Nanobody swaps against a Nudix hydrolase domain-containing protein

The target is a Nudix hydrolase domain-containing protein from the Microgenomates group.

Target sequence: MLTCYFENGKKTSLRHAVIDVMIIEQNRILLVKRAPHISNGNKWALPGGYVDRGEFINDTAIREAREETGYDIDLGPLFRVNDNPNRRNEDRQNISFIYLAKFVKKVGTMDKESTEIRWFDLDKLPEEEDFAFDHRDNIRLYLQHQKKPFLLPIIGKIDTYGI

Starting nanobody, numbered sequentially along the chain: QVQLQESGGGLVQAGGSLRLSCAASGNIPIIYASGWYRQAPGKEREFVASIYSSGITNYADSVKGRFTISRDNAKNTVYLQMNSLKPEDTAVYYCAVRVNWFSGPANSYDYWGQGTQVTVSS

A model of the two together, with the target as the first chain:
Amino acid sequence: MLTCYFENGKKTSLRHAVIDVMIIEQNRILLVKRAPHISNGNKWALPGGYVDRGEFINDTAIREAREETGYDIDLGPLFRVNDNPNRRNEDRQNISFIYLAKFVKKVGTMDKESTEIRWFDLDKLPEEEDFAFDHRDNIRLYLQHQKKPFLLPIIGKIDTYGI
Amino acid sequence: QVQLQESGGGLVQAGGSLRLSCAASGNIPIIYASGWYRQAPGKEREFVASIYSSGITNYADSVKGRFTISRDNAKNTVYLQMNSLKPEDTAVYYCAVRVNWFSGPANSYDYWGQGTQVTVSS
């Protein structure tokens, strides 16, 4: 939760917007390993970050993918809005916009907030305790969508999708 | 159903330029990617260029710096500007689009045009 001030000086507490990107190629997903010194350090996560002032959320997705992985992406549909105020291992009250994407090309290297990027087979994911936050849930939802398609984006409680 | 029509091919001397157009018609959904491919006689079809809905472009090494892919969303048309043409560029050029997000990788396409001939004389 952010404590902040509007430009008119009024104090407030806000939930902040983040983007996460599920970069999927064939039967693999690209994950980043978070640096040891940040929240959920040394754990695997979806590439992503905060929506900057003046930025459209699609542009955030492309920028964060490039910064964290060094890859250009083909941005796809919005997959989920995760508005759960009680996310495990999370103290920031994020509202996460999760996009699907495909790999296009490598254009650089990952930034210092990540120590590694790696492709994982969707049937050989890291263990739950090795994922940052609740990011593994997004991959489980994607696998359910492949088995039995449903309308996107996913919004609200997710127990009705079999996870 | 999407239908694609290429135009702008023809005969040109080496060093010359052509601009290919690919107009989409029919019931046009979101186009996630558009691409150009070419096939010379006796050879397999090869990638030339692609443009994604994000504006990101990709090119085959053999055409980088000479060819430019672009699009006009208002006209549902994709272009290939071909400069500094060489006899090796002689081929039938095909445009393609991908409209199904969940089918195939980023370089797969759902609809193809009939092709337009480009002939570069020495």

All structures and effects on binding described here were computed, and none has been tested by experiment.

Trial 1. Tyr32Phe + Arg98Phe changed the binder's CDR1 tyrosine, which rested against target Gly76, and its CDR3 arginine, which formed a salt bridge with target Asp74 and lay against Lys102. The pair was predicted to destabilize the complex greatly. No reliable pose emerged. Phenylalanine cannot pair with a carboxylate, so the missing salt bridge is a plausible cause, though the tyrosine hydroxyl went too.

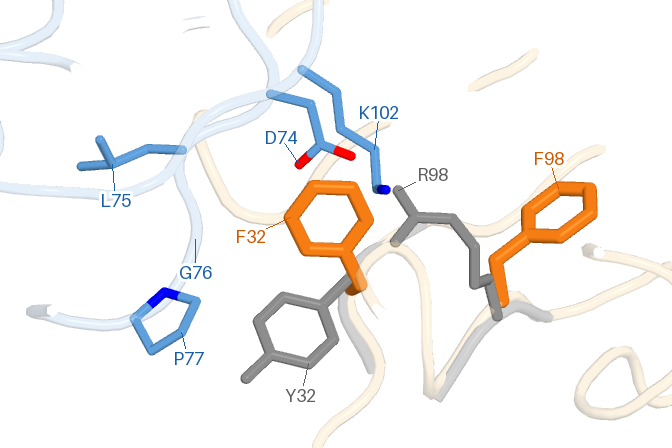
Tyr32Phe + Arg98Phe laid onto the parent's pose near target Asp74, Gly76 and Lys102, with old side chains gray, new ones orange and target residues blue. Each close-up shows one of several predicted models, with close polar atoms joined by dashes; the text goes by what most predictions agree on, which may be fewer bonds.

Trial 2. Tyr32Lys + Arg98Ser replaced the same binder residues, the ring on target Gly76 and the partner of target Asp74. The calculation strongly disfavored the variant. Its placement was uncertain. Serine is probably too short to reach Asp74, and lysine lacks a flat face to lay against glycine.

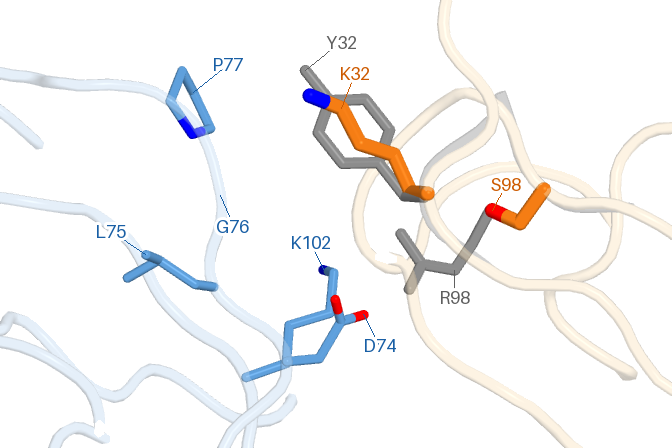
Tyr32Lys + Arg98Ser overlaid on the parent's pose, beside target Asp74, Gly76 and Lys102.

Trial 3. Arg98Lys + Phe102Thr altered the binder's salt-bridging arginine and a CDR3 ring that touched target Leu100 and His145. The modelled interaction got much weaker, with no dependable binding mode. Lysine keeps the charge but lacks arginine's reach and forked hydrogen-bonding tip, while threonine offers less nonpolar surface. Either could be responsible.

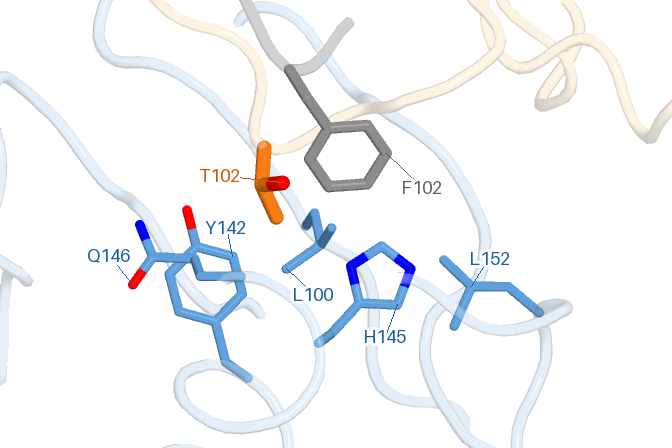
Phe102Thr near target Leu100, Tyr142, His145 and Leu152.

Trial 4. Ser103Asp + Pro105Gly lay in the binder's CDR3, where the serine had no lasting contact and the proline grazed target Glu25 and Lys102. The swaps were predicted to boost binding, and the variant became the parent. Asp103 also lacked a stable contact, and Gly105 only brushed target Lys102. Elsewhere, binder Tyr32 reached target Pro77, and binder Ser53 hydrogen-bonded to the backbone of target Leu75. A more flexible loop may have let the nanobody settle differently, but neither swap was tested alone.

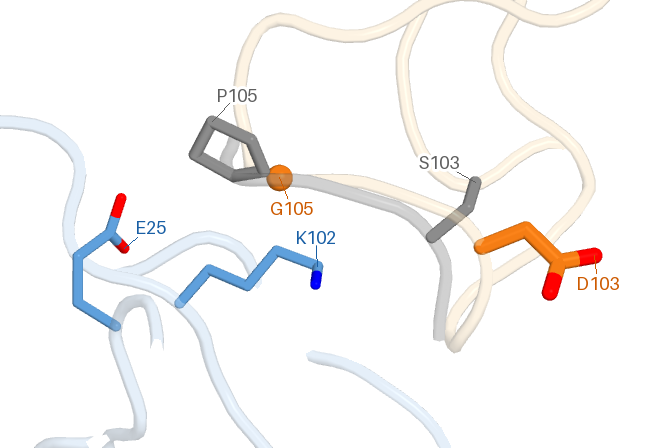
Ser103Asp + Pro105Gly with target Glu25 and Lys102.

Trial 5. Thr57Asp + Trp101Asp changed two binder residues that made backbone hydrogen bonds, Thr57 to target Lys105 and Trp101 to target Lys102. The tryptophan also covered the target strands at Asp74 through Pro77 and Leu100 through Lys102. Predicted binding diminished sharply, and no convincing pose remained. Aspartate at 101 would probably leave that broad patch uncovered and bring like charge near target Asp74.

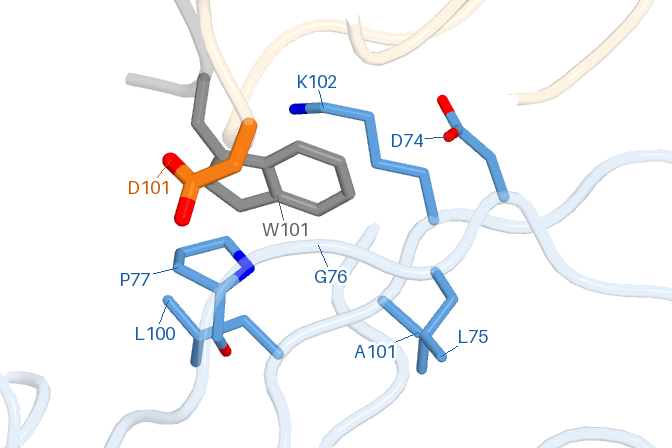
Trp101Asp laid onto the parent's pose, over target Asp74 through Pro77 and Leu100 through Lys102.

Trial 6. Ile56Val + Phe102Asp involved the binder's CDR2 isoleucine, which leaned on target Asp72, and the ring then touching target Leu100, His145 and Leu152. The calculation heavily disfavored this pair. Val56 still met Asp72, while Asp102 formed a salt bridge and a backbone hydrogen bond with target Lys102. However, binder Trp101 lost its hydrogen bond to that lysine, and binder Ala106 lost contact with it. The new charge pair apparently could not repay the lost nonpolar packing and disturbed loop contacts.

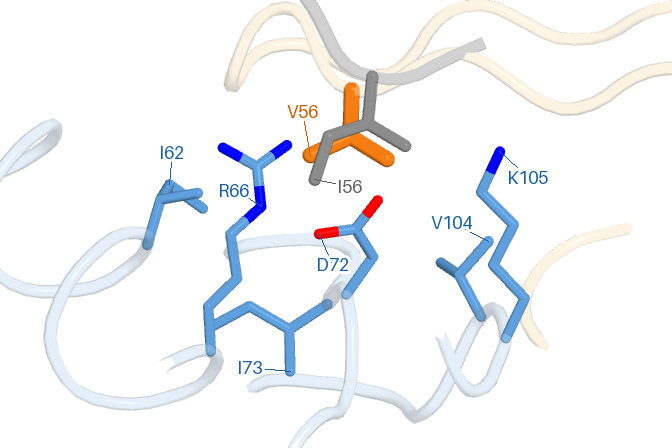
Ile56Val near target Ile62, Asp72, Val104 and Lys105.

Trial 7. Pro29Phe + Asn100Thr replaced binder residues in CDR1 and CDR3, neither in sustained contact with the target. The modelled interaction got stronger, and the new parent carried these swaps along with Ser103Asp + Pro105Gly. Neither new side chain engaged the target consistently, and binder Ser53 lost its hydrogen bond to target Leu75. The contacts do not explain the gain, which might reflect loop shape.

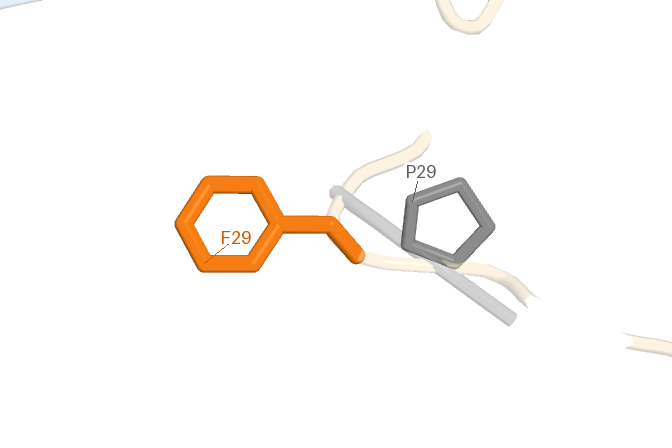
Pro29Phe, with no target residue close enough to be drawn.

Trial 8. Ile56Val + Trp101Tyr shortened the binder side chain on target Asp72 and exchanged the indole lying across the target strands around Leu75 and Ala101. A large destabilization of the complex was predicted. The variant could not be placed reliably. Valine had kept its contact in trial 6, so suspicion falls on tyrosine, whose single ring may cover too little, although valine was never shown to be harmless.

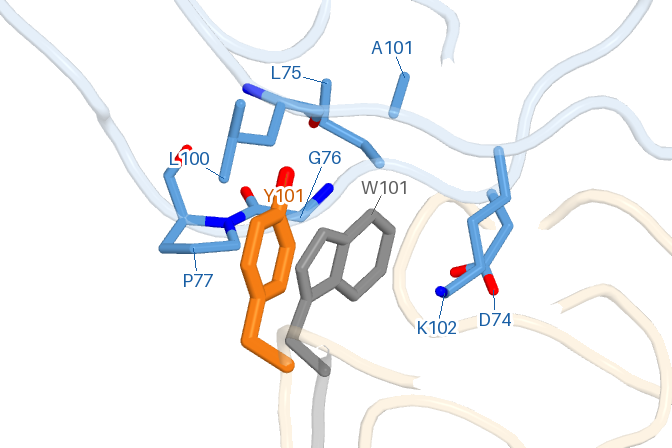
Trp101Tyr overlaid on the parent's pose, near target Leu75, Pro77, Ala101 and Lys102.

Trial 9. Ile30Ser + Ile56Ser replaced a binder CDR1 isoleucine with no persistent target contact and the CDR2 isoleucine beside target Asp72. The modelled interaction weakened greatly, leaving no trustworthy pose. Serine at 56 may be too small to maintain the packing, or Ile30 may have supported the binder's own loops.

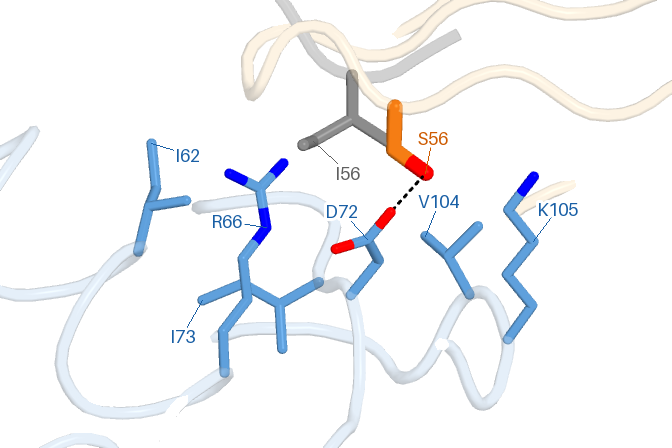
Ile56Ser near target Ile62, Arg66, Asp72 and Val104.

Trial 10. Tyr32Phe + Gly105Ala removed the hydroxyl from the binder ring on target Gly76 and Pro77 and added a methyl where the binder skimmed target Lys102. The pair was predicted to diminish binding. Phe32 kept Gly76 but lost Pro77, and Ala105 still only grazed Lys102. Binder Ser54 also lost the hydrogen bond it made to the backbone of target Ile73 in the parent. Either the shorter reach at 32 or a stiffer CDR3 could have shifted the fit.

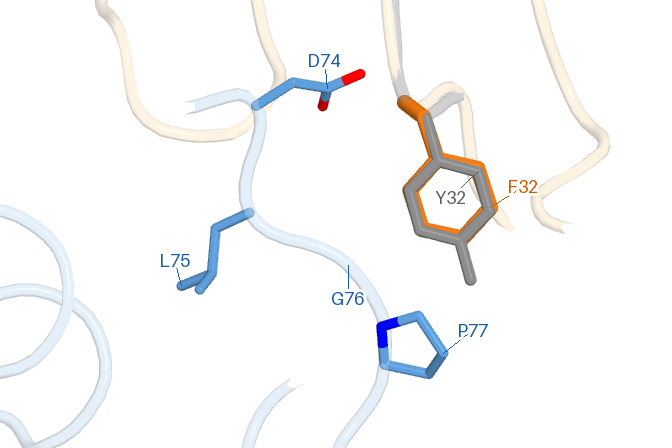
Tyr32Phe beside target Asp74, Leu75, Gly76 and Pro77.

Trial 11. Ser54Arg + Gly105Phe enlarged two binder residues: the CDR2 serine that touched target Ile62 and bonded to the Ile73 backbone, and the glycine near target Lys102. The variant was strongly disfavored by the calculation. Arg54 lay against target Asn58 and Ile62 without the hydrogen bond, and Phe105 met target Glu25 and Gln26. These new contacts perhaps came from bulk that the parent's fit could not accommodate.

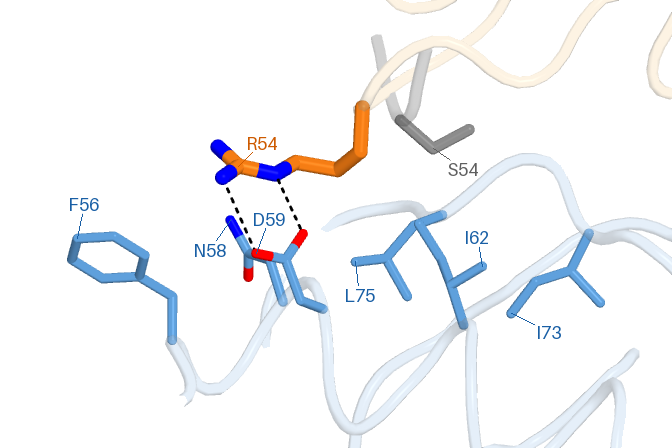
Ser54Arg near target Asn58, Asp59, Ile62 and Ile73.

Trial 12. Tyr52Trp + Trp101Met changed the binder's CDR2 ring against target Asp74 and Val104, along with the tryptophan spanning the neighboring strands. The complex was predicted to be far less stable, and its geometry was unresolved. Methionine is nonpolar but lacks a broad, rigid face, which, as with aspartate and tyrosine, suggests that position 101 needs the indole's shape. Tryptophan at 52 may also have been too bulky.

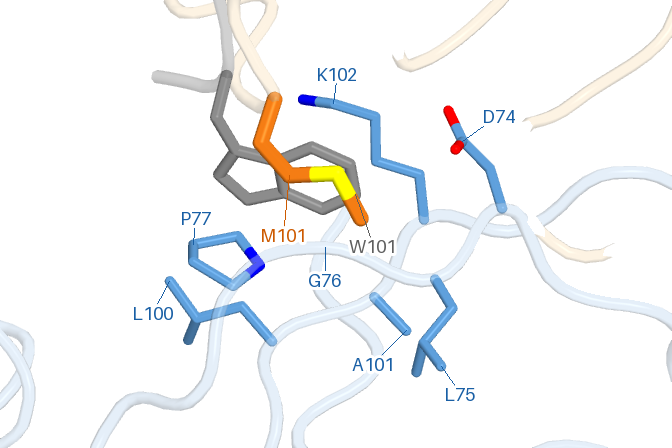
Trp101Met laid onto the parent's pose, near target Asp74, Leu75, Leu100 and Lys102.

Trial 13. Ser54Asp + Gly105Asn altered the binder serine at target Ile62 and Ile73 and the glycine at the fringe of target Lys102. Predicted binding fell steeply, with no credible docked arrangement. Aspartate at 54 would sit near a nonpolar isoleucine and the target's acidic Asp74, probably a poor setting for it. Asparagine may also have constrained CDR3.

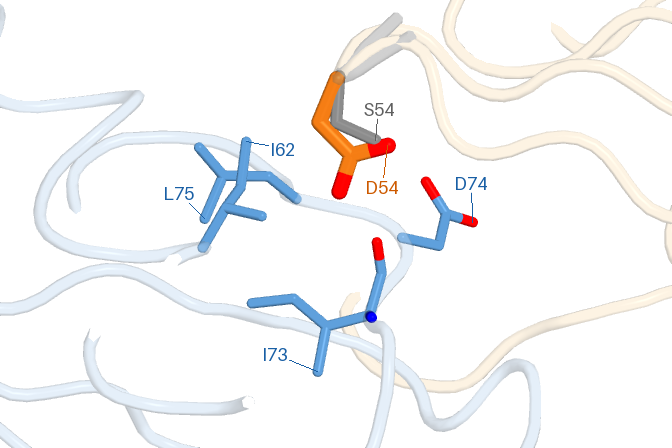
Ser54Asp overlaid on the parent's pose, near target Ile62, Ile73, Asp74 and Leu75.

Trial 14. Asn58Ile + Arg98Lys replaced a binder CDR2 residue in glancing contact with target Val104 and Lys105, and the arginine paired with target Asp74. The modelled interaction became far weaker, and no well-defined pose was found. Together with trial 3, this suggests that positive charge alone is insufficient at 98, though lysine came with another swap both times.

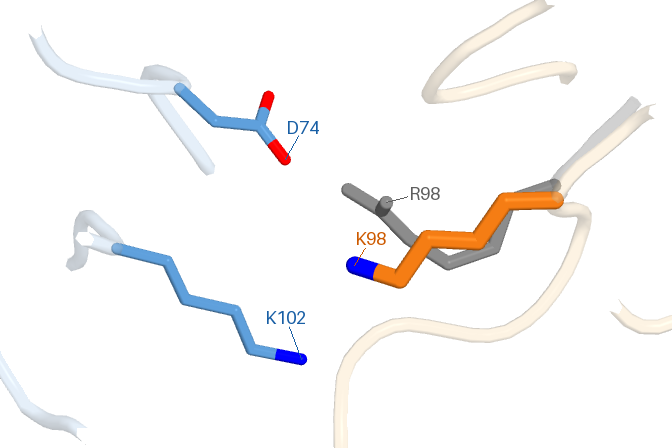
Arg98Lys with target Asp74 and Lys102.

Trial 15. Tyr52Val + Ser54Asp changed the binder ring on target Asp74 and Val104 and the serine bonded to target Ile73. The calculation disfavored the pair by a wide margin and gave no reliable placement. Valine would probably cover less of the strands than tyrosine, and aspartate would face the same surroundings as in trial 13.

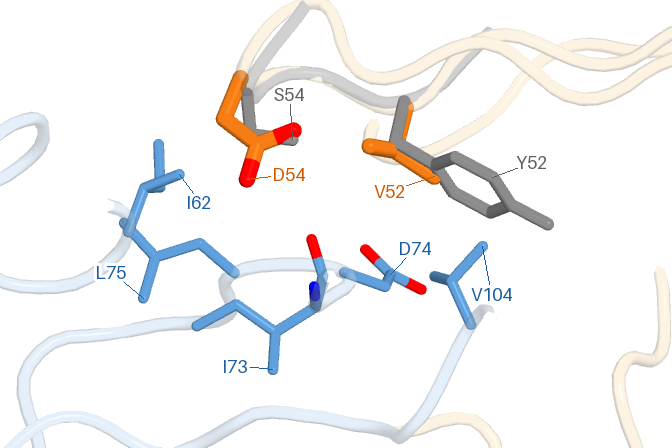
Tyr52Val + Ser54Asp laid onto the parent's pose, near target Ile62, Ile73, Asp74 and Val104.

The best design came from trial 7 and carried Pro29Phe + Asn100Thr + Ser103Asp + Pro105Gly. The calculation favored it strongly over the start, with moderate confidence in its interface.

Final sequence: QVQLQESGGGLVQAGGSLRLSCAASGNIFIIYASGWYRQAPGKEREFVASIYSSGITNYADSVKGRFTISRDNAKNTVYLQMNSLKPEDTAVYYCAVRVTWFDGGANSYDYWGQGTQVTVSS

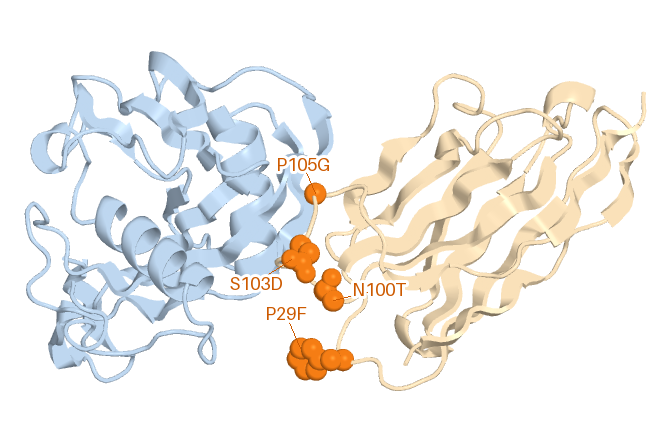
The final complex, with the target pale blue, the binder pale orange and side chains that differ from the start as orange spheres.

The predictions favor a binder that covers the target strands at Asp72 through Pro77 and Leu100 through Lys105. In CDR3, that means the broad indole of Trp101 across both strands, Arg98 paired with target Asp74, and a large nonpolar Phe102 against target Leu100, Tyr142, His145 and Leu152. In the other loops, they favor Tyr32 over target Gly76 and Pro77, Tyr52 against target Asp74 and Val104, Ile56 beside target Asp72, and a small Ser54 that can hydrogen-bond to the target Ile73 backbone. Backbone hydrogen bonds from binder Thr57 to target Lys105, and from binder Trp101 and Gly104 to target Lys102, complete the fit.

The calculations argue against shrinking the central aromatics, replacing Arg98 even with lysine, putting charge at binder positions 54, 101 or 102, or enlarging Gly105. The predicted gains came from loop positions with little or no target contact, while the main contact residues stayed intact. Because every trial paired two swaps, each single-position preference remains an inference.